# Reading the interface of a minibinder and a winged-helix domain

The starting design is an 84-residue minibinder whose three helices lie against a winged helix-turn-helix domain-containing protein from Collimonas humicola. Every structure here is modelled, and every change in binding comes from computation rather than experiment.

Target: MRRLFQRNRPAASKSLERYGNWVFDRPSSGISVEQDGDKQRFELTEREFRLALALFRKPGQAVSRAYLMKSMGHDGELTTRALDSQIYRLRAKLGLYAARGLRLQTVYGQGYRLETSDDSI

Starting design: MLSEEEREEILKELQALFEKMLDSMIRYLRSGDENYKILFDGYLDEAVSIAERNGLDFDEYFKYIRKQFDKRIDEVEEELKKKQ

In silico complex, binder last:
């Protein structure tokens, strides 16, 4: 038996996902962030958006290269070097060097980890 | 607070690090040698550290050179596709 209330468009902004002061807009593949009164928007390709979302869903956790490639919709055709170039471009595009309280780091032997500031957010 | 001369010297140092970052990434893409990826990450960390110590917005500065940086990486990636 189906549960109509649980199949109902659950809550809200299923097109929006929020991670701290970051907002992911799935229809536009857009990301925005607001910090100290400044709001910045980024326009991403679908693959870039999926890559970023996979990292933001697992803050503080090392995320394997295999998981990241799968999240971008690949079935194993993307090389690890191509993934690493995509990570560089994403880091640069979103400014994930610590400037906004986030730092995207390589975890050698494991993958990549998005470090966040204090949880006081 | 930085003098104009101090700021110019810091920006020159950052530029040199960006050139090392680019060279390391290109070598990584061409060889698959993870040591170049380690070098790239190290130069990036150093550049961010220098900017932070001196009150510079790394992200703002990086925007000036990013277009040329990405263009050169795109060219290398296209070369690799042609070689298969």
């Amino acid at each position: 038996m189906r549960r109509l209330f649980q199949r109902n468009r659950p809550a809200a902004s299923k097109s929006l996902e929020r991670y701290g002061n970051w907002v992911f807009d799935r229809p536009s593949s857009g990301i925005s962030v607001e910090q100290d009164g400044d709001k910045q928007r980024f326009e991403l390709t679908e693959r870039e958006f999926r890559l970023a979302l996979a990292l933001f869903r697992k803050p503080g956790q090392a995320v394997s290269r295999a998981y990241l490639m799968k999240s971008m919709g690949h079935d194993g055709e993307l090389t690890t070097r191509a993934l690493d170039s995509q990570i560089y471009r994403l880091r640069a595009k979103l400014g994930l060097y610590a400037a906004r309280g986030l730092r995207l780091q390589t975890v050698y032997g494991q993958g990549y980890r998005l470090e966040t500031s204090d949880d006081s957010i | 607070m930085l003098s104009e001369e101090e700021r110019e010297e810091i920006l020159k140092e950052l530029q040199a690090l960006f050139e090392k970052m680019l060279d390391s990434m290109i070598r990584y893409l061409r060889s698959g040698d993870e040591n170049y990826k380690i070098l790239f990450d190290g130069y990036l960390d150093e550049a961010v550290s220098i900017a932070e110590r001196n009150g510079l917005d790394f992200d703002e500065y990086f925007k000036y050179i990013r277009k040329q940086f990405d263009k050169r990486i795109d060219e290398v990636e296209e070369e690799l596709k042609k070689k298969q």

Binder helix 1 sets Y28 against target R81 and D84. Helix 2 offers E34, D41 and D45 to target R65, R91 and R103. Helix 3 covers target Y88 and Y97, then meets target R89 with D74 and E77. Each mutant is compared with the parent, the best design so far, and substitutions always refer to the binder.

## The R81 edge and the tyrosine patch

R30, in helix 1, only grazes target R81. Does R30F favour or disfavour binding?

Prediction: it does neither, and the parent stays. The ring also just grazes target R81, so this position probably contributes little.

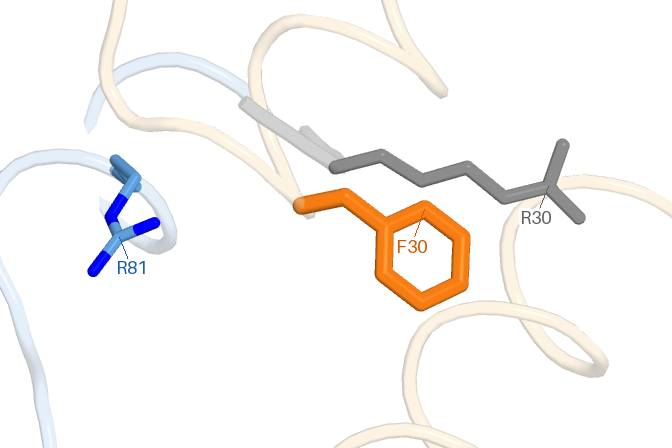
R30F beside target R81, with the old side chain gray, the new one orange and target residues blue. Dashes in these pictures mark polar contacts in a single prediction; only those that persist from model to model count as bonds in the text.

F62, in helix 3, rests on target Y88 and A92. If the binder carried F62M, would binding get stronger?

Prediction: yes, it would, and this mutant becomes the parent. Methionine keeps target Y88 and trades A92 for Y97. Its flexible chain may fit between the tyrosines better than a rigid ring.

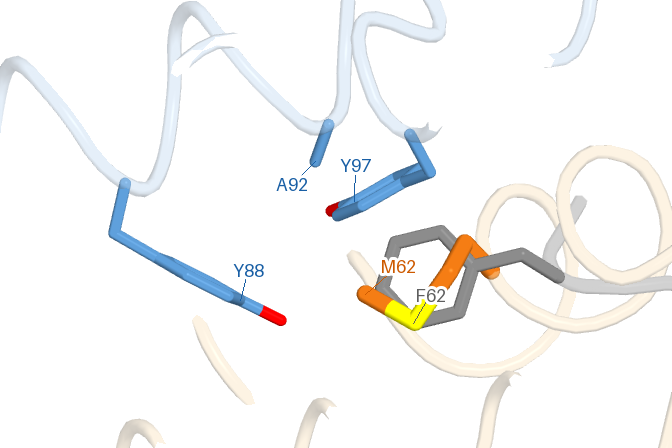
F62M with target Y88, A92 and Y97.

L29 packs against target R81 and makes a backbone hydrogen bond with it, while G32 brushes it. D41 forms a salt bridge with target R91 and hydrogen bonds with T106 and Y108. Would you keep or drop a mutant with L29I, G32N and D41S?

Prediction: drop it; binding suffers. No reliable pose emerges. Serine lacks the charge to pair with target R91, a plausible cause, though the substitutions cannot be judged separately.

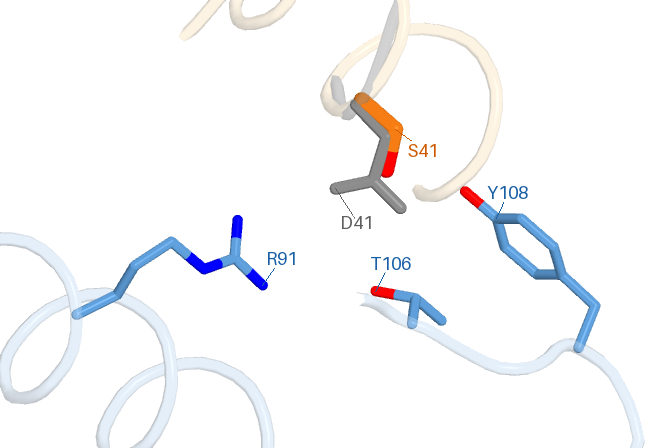
D41S, overlaid on the parent's pose, with target R91, T106 and Y108.

I65, in helix 3, makes no lasting target contact. Does the I65V mutant hold on more tightly?

Prediction: seemingly not; its grip stays similar, and the parent stands. Valine also stays clear of the target, and D41 loses its packing on target Y108 at no apparent cost.

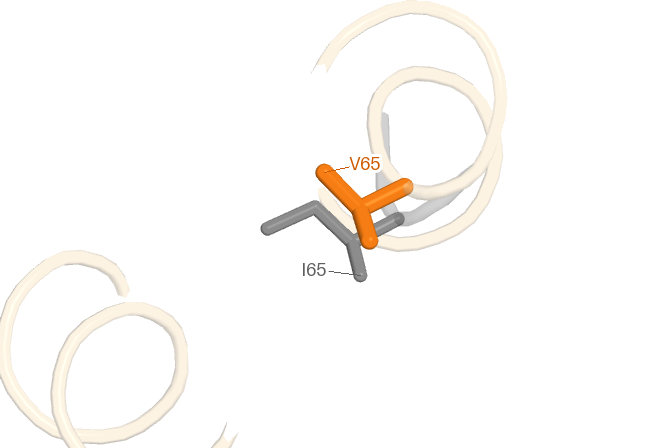
I65V, with no target residue close enough to draw.

L29 lies on target R81, D59 pairs with target R100, and K63 skims target Q40. Do L29Y, D59N and K63S together make a better binder?

Prediction: no, a far worse one, with no dependable pose. Tyrosine may crowd target R81, and asparagine gives up the charge facing R100, but neither is tested alone.

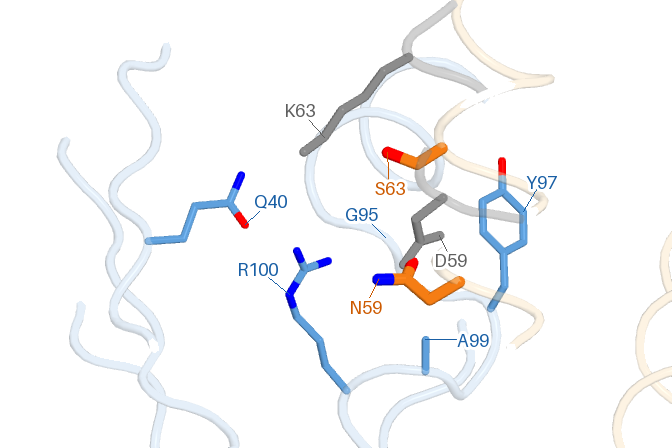
D59N and K63S near target Q40, Y97, A99 and R100.

## Along the target helix and beside Y97

In the parent, M25 of helix 1 only lightly touches target S85 and Y88. Would you expect M25F to help the binder engage?

Prediction: yes, it should help, and it joins F62M in the parent. The ring settles against target D84 and S85, probably filling space that methionine left open. Elsewhere, K37 gains a hydrogen bond to target T106 and D59 loses its salt bridge.

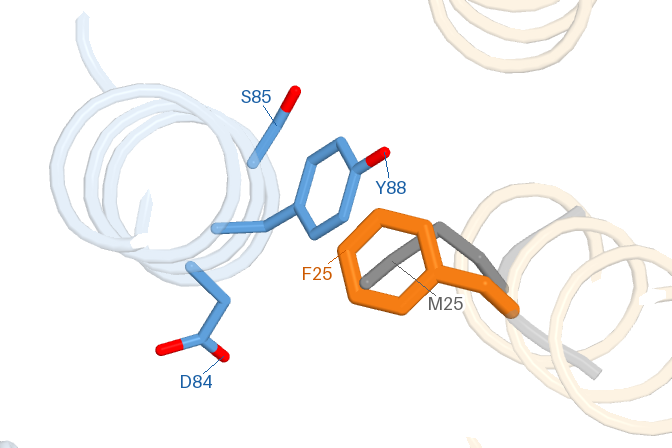
M25F with target D84, S85 and Y88.

I73, in helix 3, now just brushes target S85 and R89. Is I73W favourable or unfavourable for binding?

Prediction: it is strongly unfavourable. Yet tryptophan hydrogen-bonds to target S85 and packs against S85, Y88 and R89. These contacts do not explain the loss; perhaps the large ring fits only with strain.

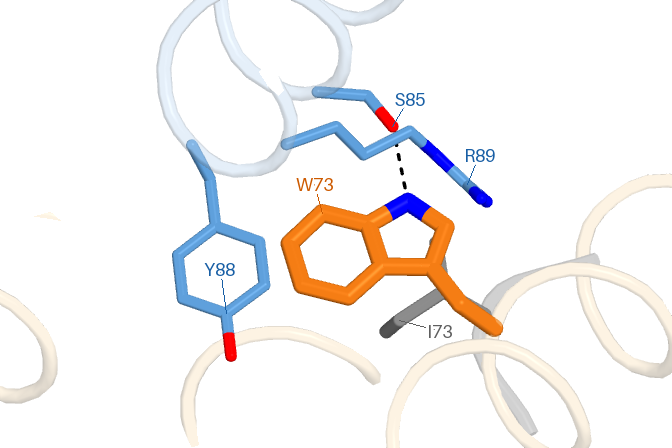
I73W with target S85, Y88 and R89.

Y28 lies against target R81 and D84 and hydrogen-bonds to R65 and D84. With Y28E, would binding strengthen?

Prediction: no, it would weaken sharply, and the pose becomes uncertain. Glutamate removes the ring and brings negative charge toward target D84, so lost packing and repulsion may both contribute.

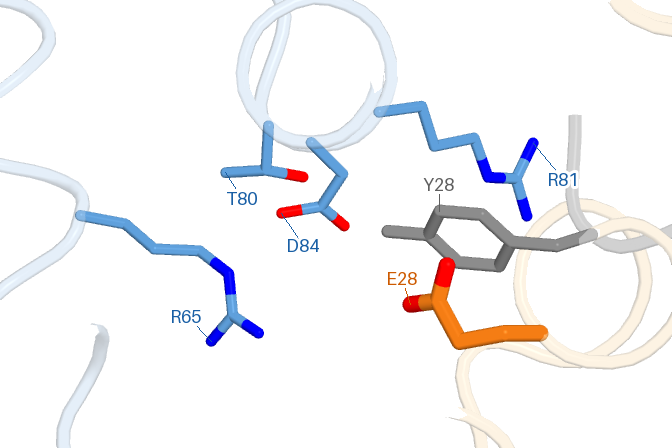
Y28E with target R65, T80, R81 and D84.

F58, in helix 3, leans on target Y97. Is F58N one to keep or to drop?

Prediction: drop it; binding weakens. Asparagine makes no stable target contact, which suggests that target Y97 needs the broad face of an aromatic partner.

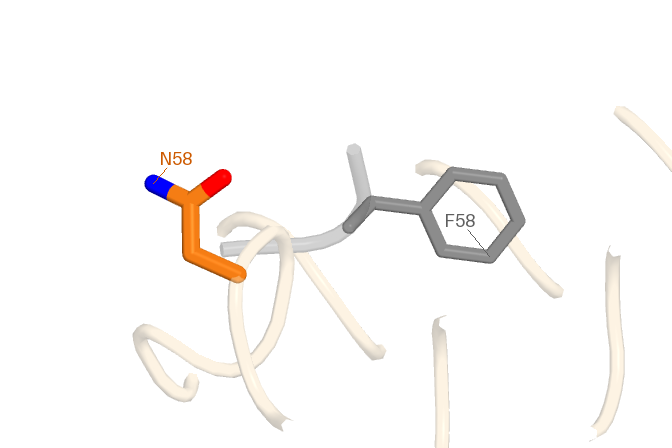
F58N, with the old binder overlaid on the new pose and no target residue close enough to draw.

## The polar rim and the binder's tail

D41 hydrogen-bonds to target T106 and Y108. D70 and E77 both form salt bridges with target R89, and E77 also bonds to target S85. Does a mutant with D41I, D70V and E77D grip more tightly?

Prediction: seemingly not; its grip loosens greatly, leaving no convincing pose. Two acids become hydrophobic and another gets shorter, which likely strands polar partners, though the blame cannot be divided.

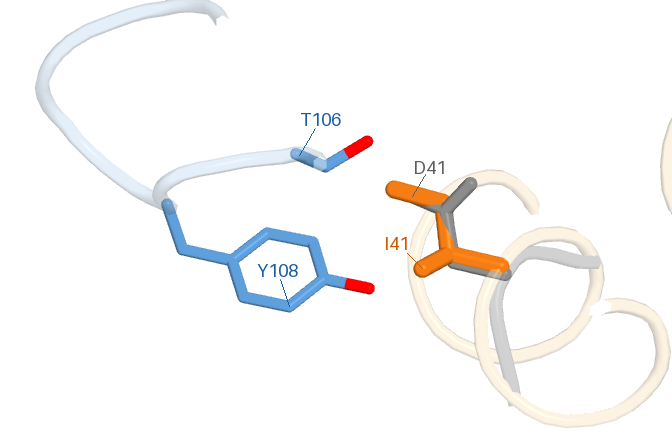
D41I, overlaid on the parent's pose, with target T106 and Y108.

Q84, the binder's last residue, has no persistent target contact. Does Q84K make this a better binder?

Prediction: no, it is about the same, so the parent remains. Lysine finds no steady partner either, as might be expected at a loose chain end.

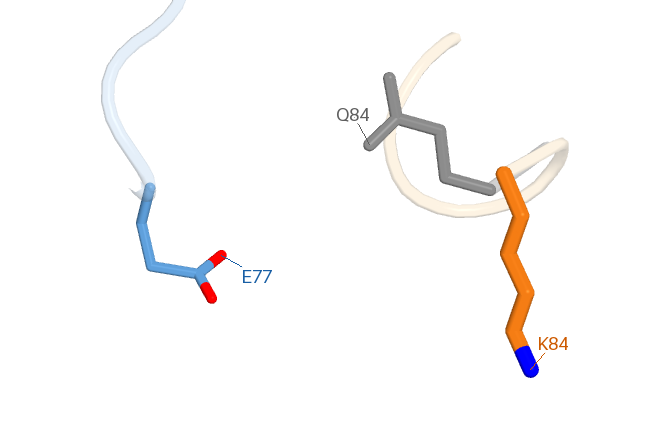
Q84K near the target's E77.

Y28 contacts target R65, R81 and D84, V48 rests on target Y97, and D70 pairs with target R89. Should Y28A, V48L and D70N together help engagement?

Prediction: no, they should hinder it badly, and no trustworthy pose is found. Given the result for Y28E, losing the tyrosine is the leading suspect, though it is not isolated here.

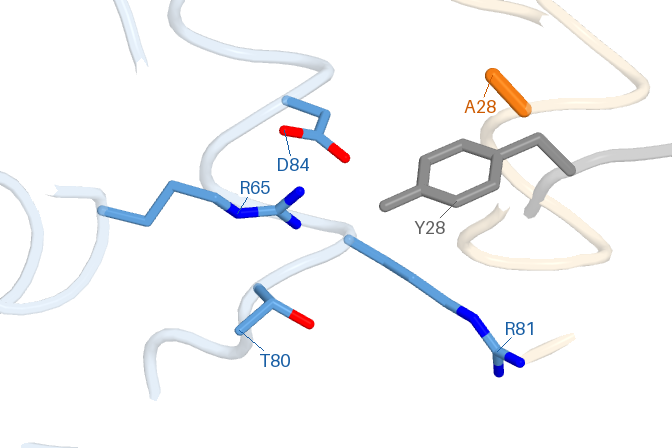
Y28A with target R65, T80, R81 and D84.

Return to I73, in light contact with target S85 and R89. Does I73H favour binding or work against it?

Prediction: it works heavily against it. Histidine hydrogen-bonds to both target residues, yet fares as tryptophan does. The site seems to prefer a compact aliphatic side chain to either ring; added hydrogen bonds need not mean a better fit.

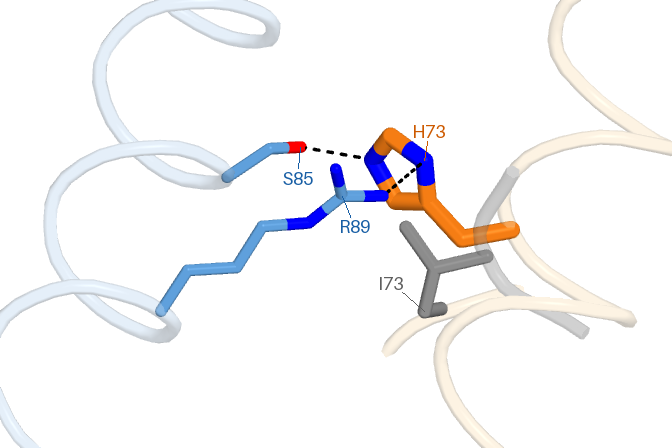
I73H with target S85 and R89.

In helix 2, I38 sits against target Y108 and V48 against target Y97, while D70 in helix 3 pairs with target R89. Would I38L, V48E and D70N together strengthen binding?

Prediction: yes, they would, and all three enter the parent. L38 keeps target Y108, while N70 only brushes R89. E48 gains a salt bridge with target R103 and a hydrogen bond to the backbone of target A98. That pairing is an appealing explanation, but the credit belongs to the set.

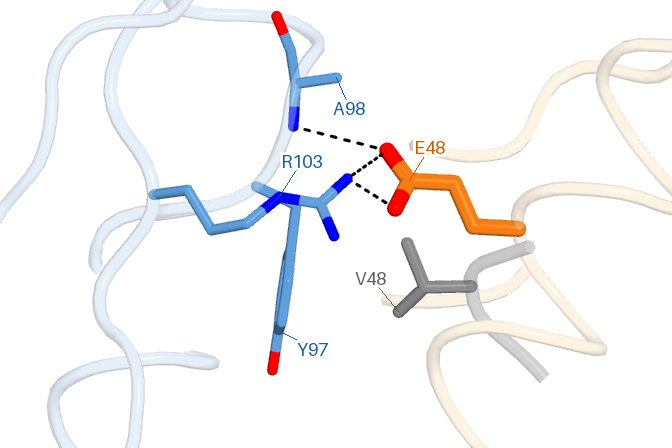
V48E with target Y97, A98 and R103.

## Helix 2 and the surrounding framework

Y64, in helix 3, has no regular contact with the target. Would you keep Y64K or drop it?

Prediction: either way; binding hardly shifts, and the parent is retained. Lysine also makes no steady contact, probably explaining why so different a side chain is tolerated.

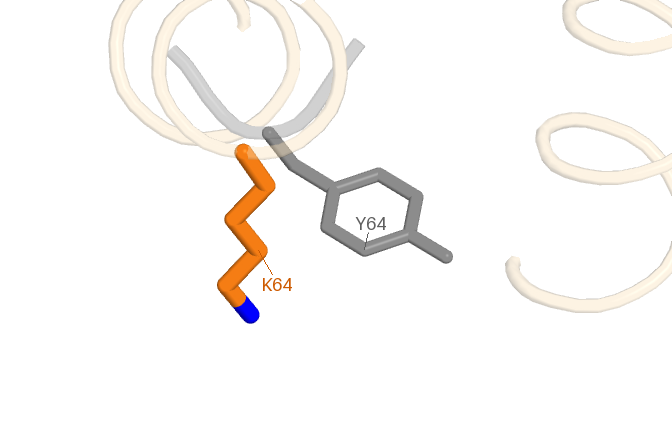
Y64K, with no target residue within drawing range.

G32 grazes target R81, E48 engages target A98 and R103, and E52 has no steady partner. Does a mutant with G32V, E48D and E52D hold the target more tightly?

Prediction: seemingly not; its hold is much weaker and its pose unresolved. Aspartate may be too short to replace E48, or valine may distort the glycine loop. This mutant cannot distinguish the two.

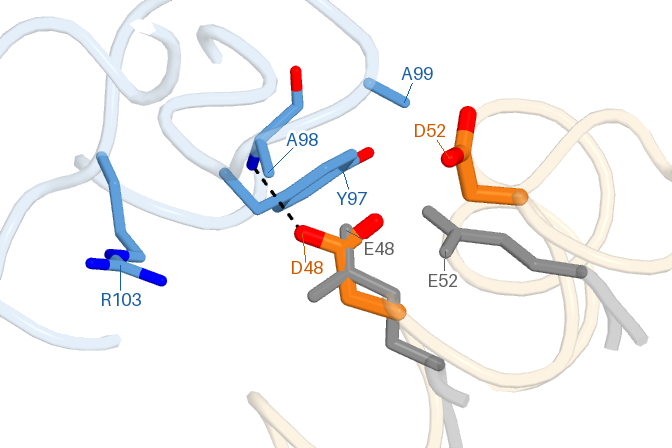
E48D and E52D near target Y97, A98, A99 and R103.

F58 still lies against target Y97. Does F58M improve the binder?

Prediction: no, it makes it worse. Methionine does reach target Y97, so contact alone seems insufficient. Together with F58N, this points to a need for the ring, even though methionine is favoured at nearby position 62.

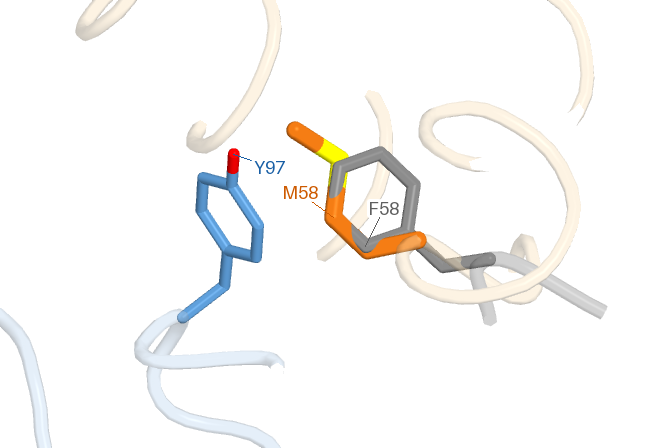
F58M with target Y97.

K37 packs against target D84 and Y88 and forms a salt bridge with D84, though it sits near the like charge of target R65. Would you expect K37I to aid engagement?

Prediction: no, it should hinder it severely. Isoleucine packs on target T106 and Y108 instead. Losing the long, charged partner for target D84 apparently outweighs any relief from repulsion.

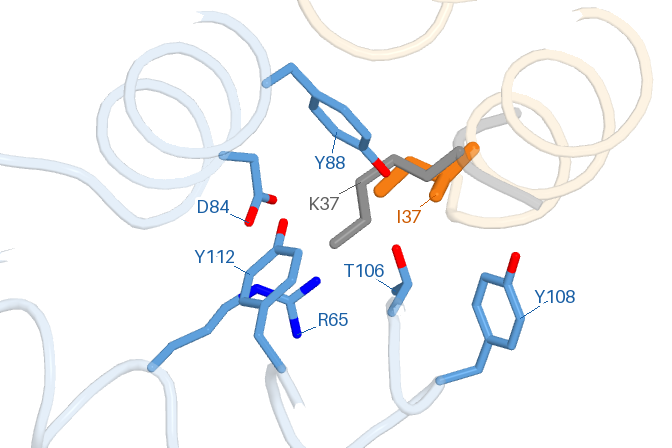
K37I with target R65, D84, Y88, T106, Y108 and Y112.

S3, near the binder's start, and L11 and I26, in helix 1, all lack stable target contacts. Do S3T, L11I and I26L favour or disfavour binding?

Prediction: they do neither, and are not carried forward. The new residues also stay off the target, and the accompanying contact shifts appear to cost little overall.

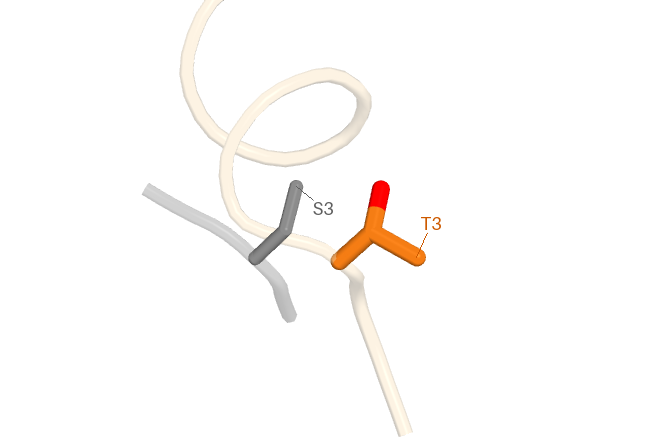
S3T, with no target residue near enough to show.

## The whole interface

The best design carries M25F, I38L, V48E, F62M and D70N. It is predicted to bind far better than the start, with a confidently modelled interface.

Final design: MLSEEEREEILKELQALFEKMLDSFIRYLRSGDENYKLLFDGYLDEAESIAERNGLDFDEYMKYIRKQFNKRIDEVEEELKKKQ

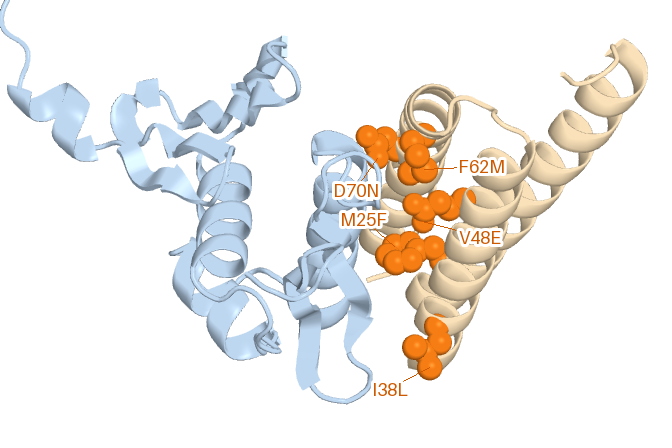
The final complex, with the target pale blue, the binder pale orange and side chains that differ from the start as orange spheres.

What does this target want? The predictions favour a nonpolar centre of particular shape: binder F25 and F40 against target Y88, with aromatic F58 and flexible M62 against target Y97. Beside these, they favour a tyrosine at binder position 28 for target R81 and D84, a lysine at 37 for target D84, and a compact isoleucine at 73 by target R89.

Around that centre, the favoured design answers the target's arginines with acids: binder E34 for R65, D41 for R91, D45 and E48 for R103, and D74 and E77 for R89. Support for these is less direct, since none is changed alone.

The predictions argue against bulky rings at binder position 73, removing the ring at 28 or 58, and trading K37 for a hydrophobic residue. Mutants that replace D41 or shorten E48 also fare poorly, though always alongside other substitutions. Changes tried at binder positions 3, 11, 26, 30, 64, 65 and 84 leave predicted binding about where it was.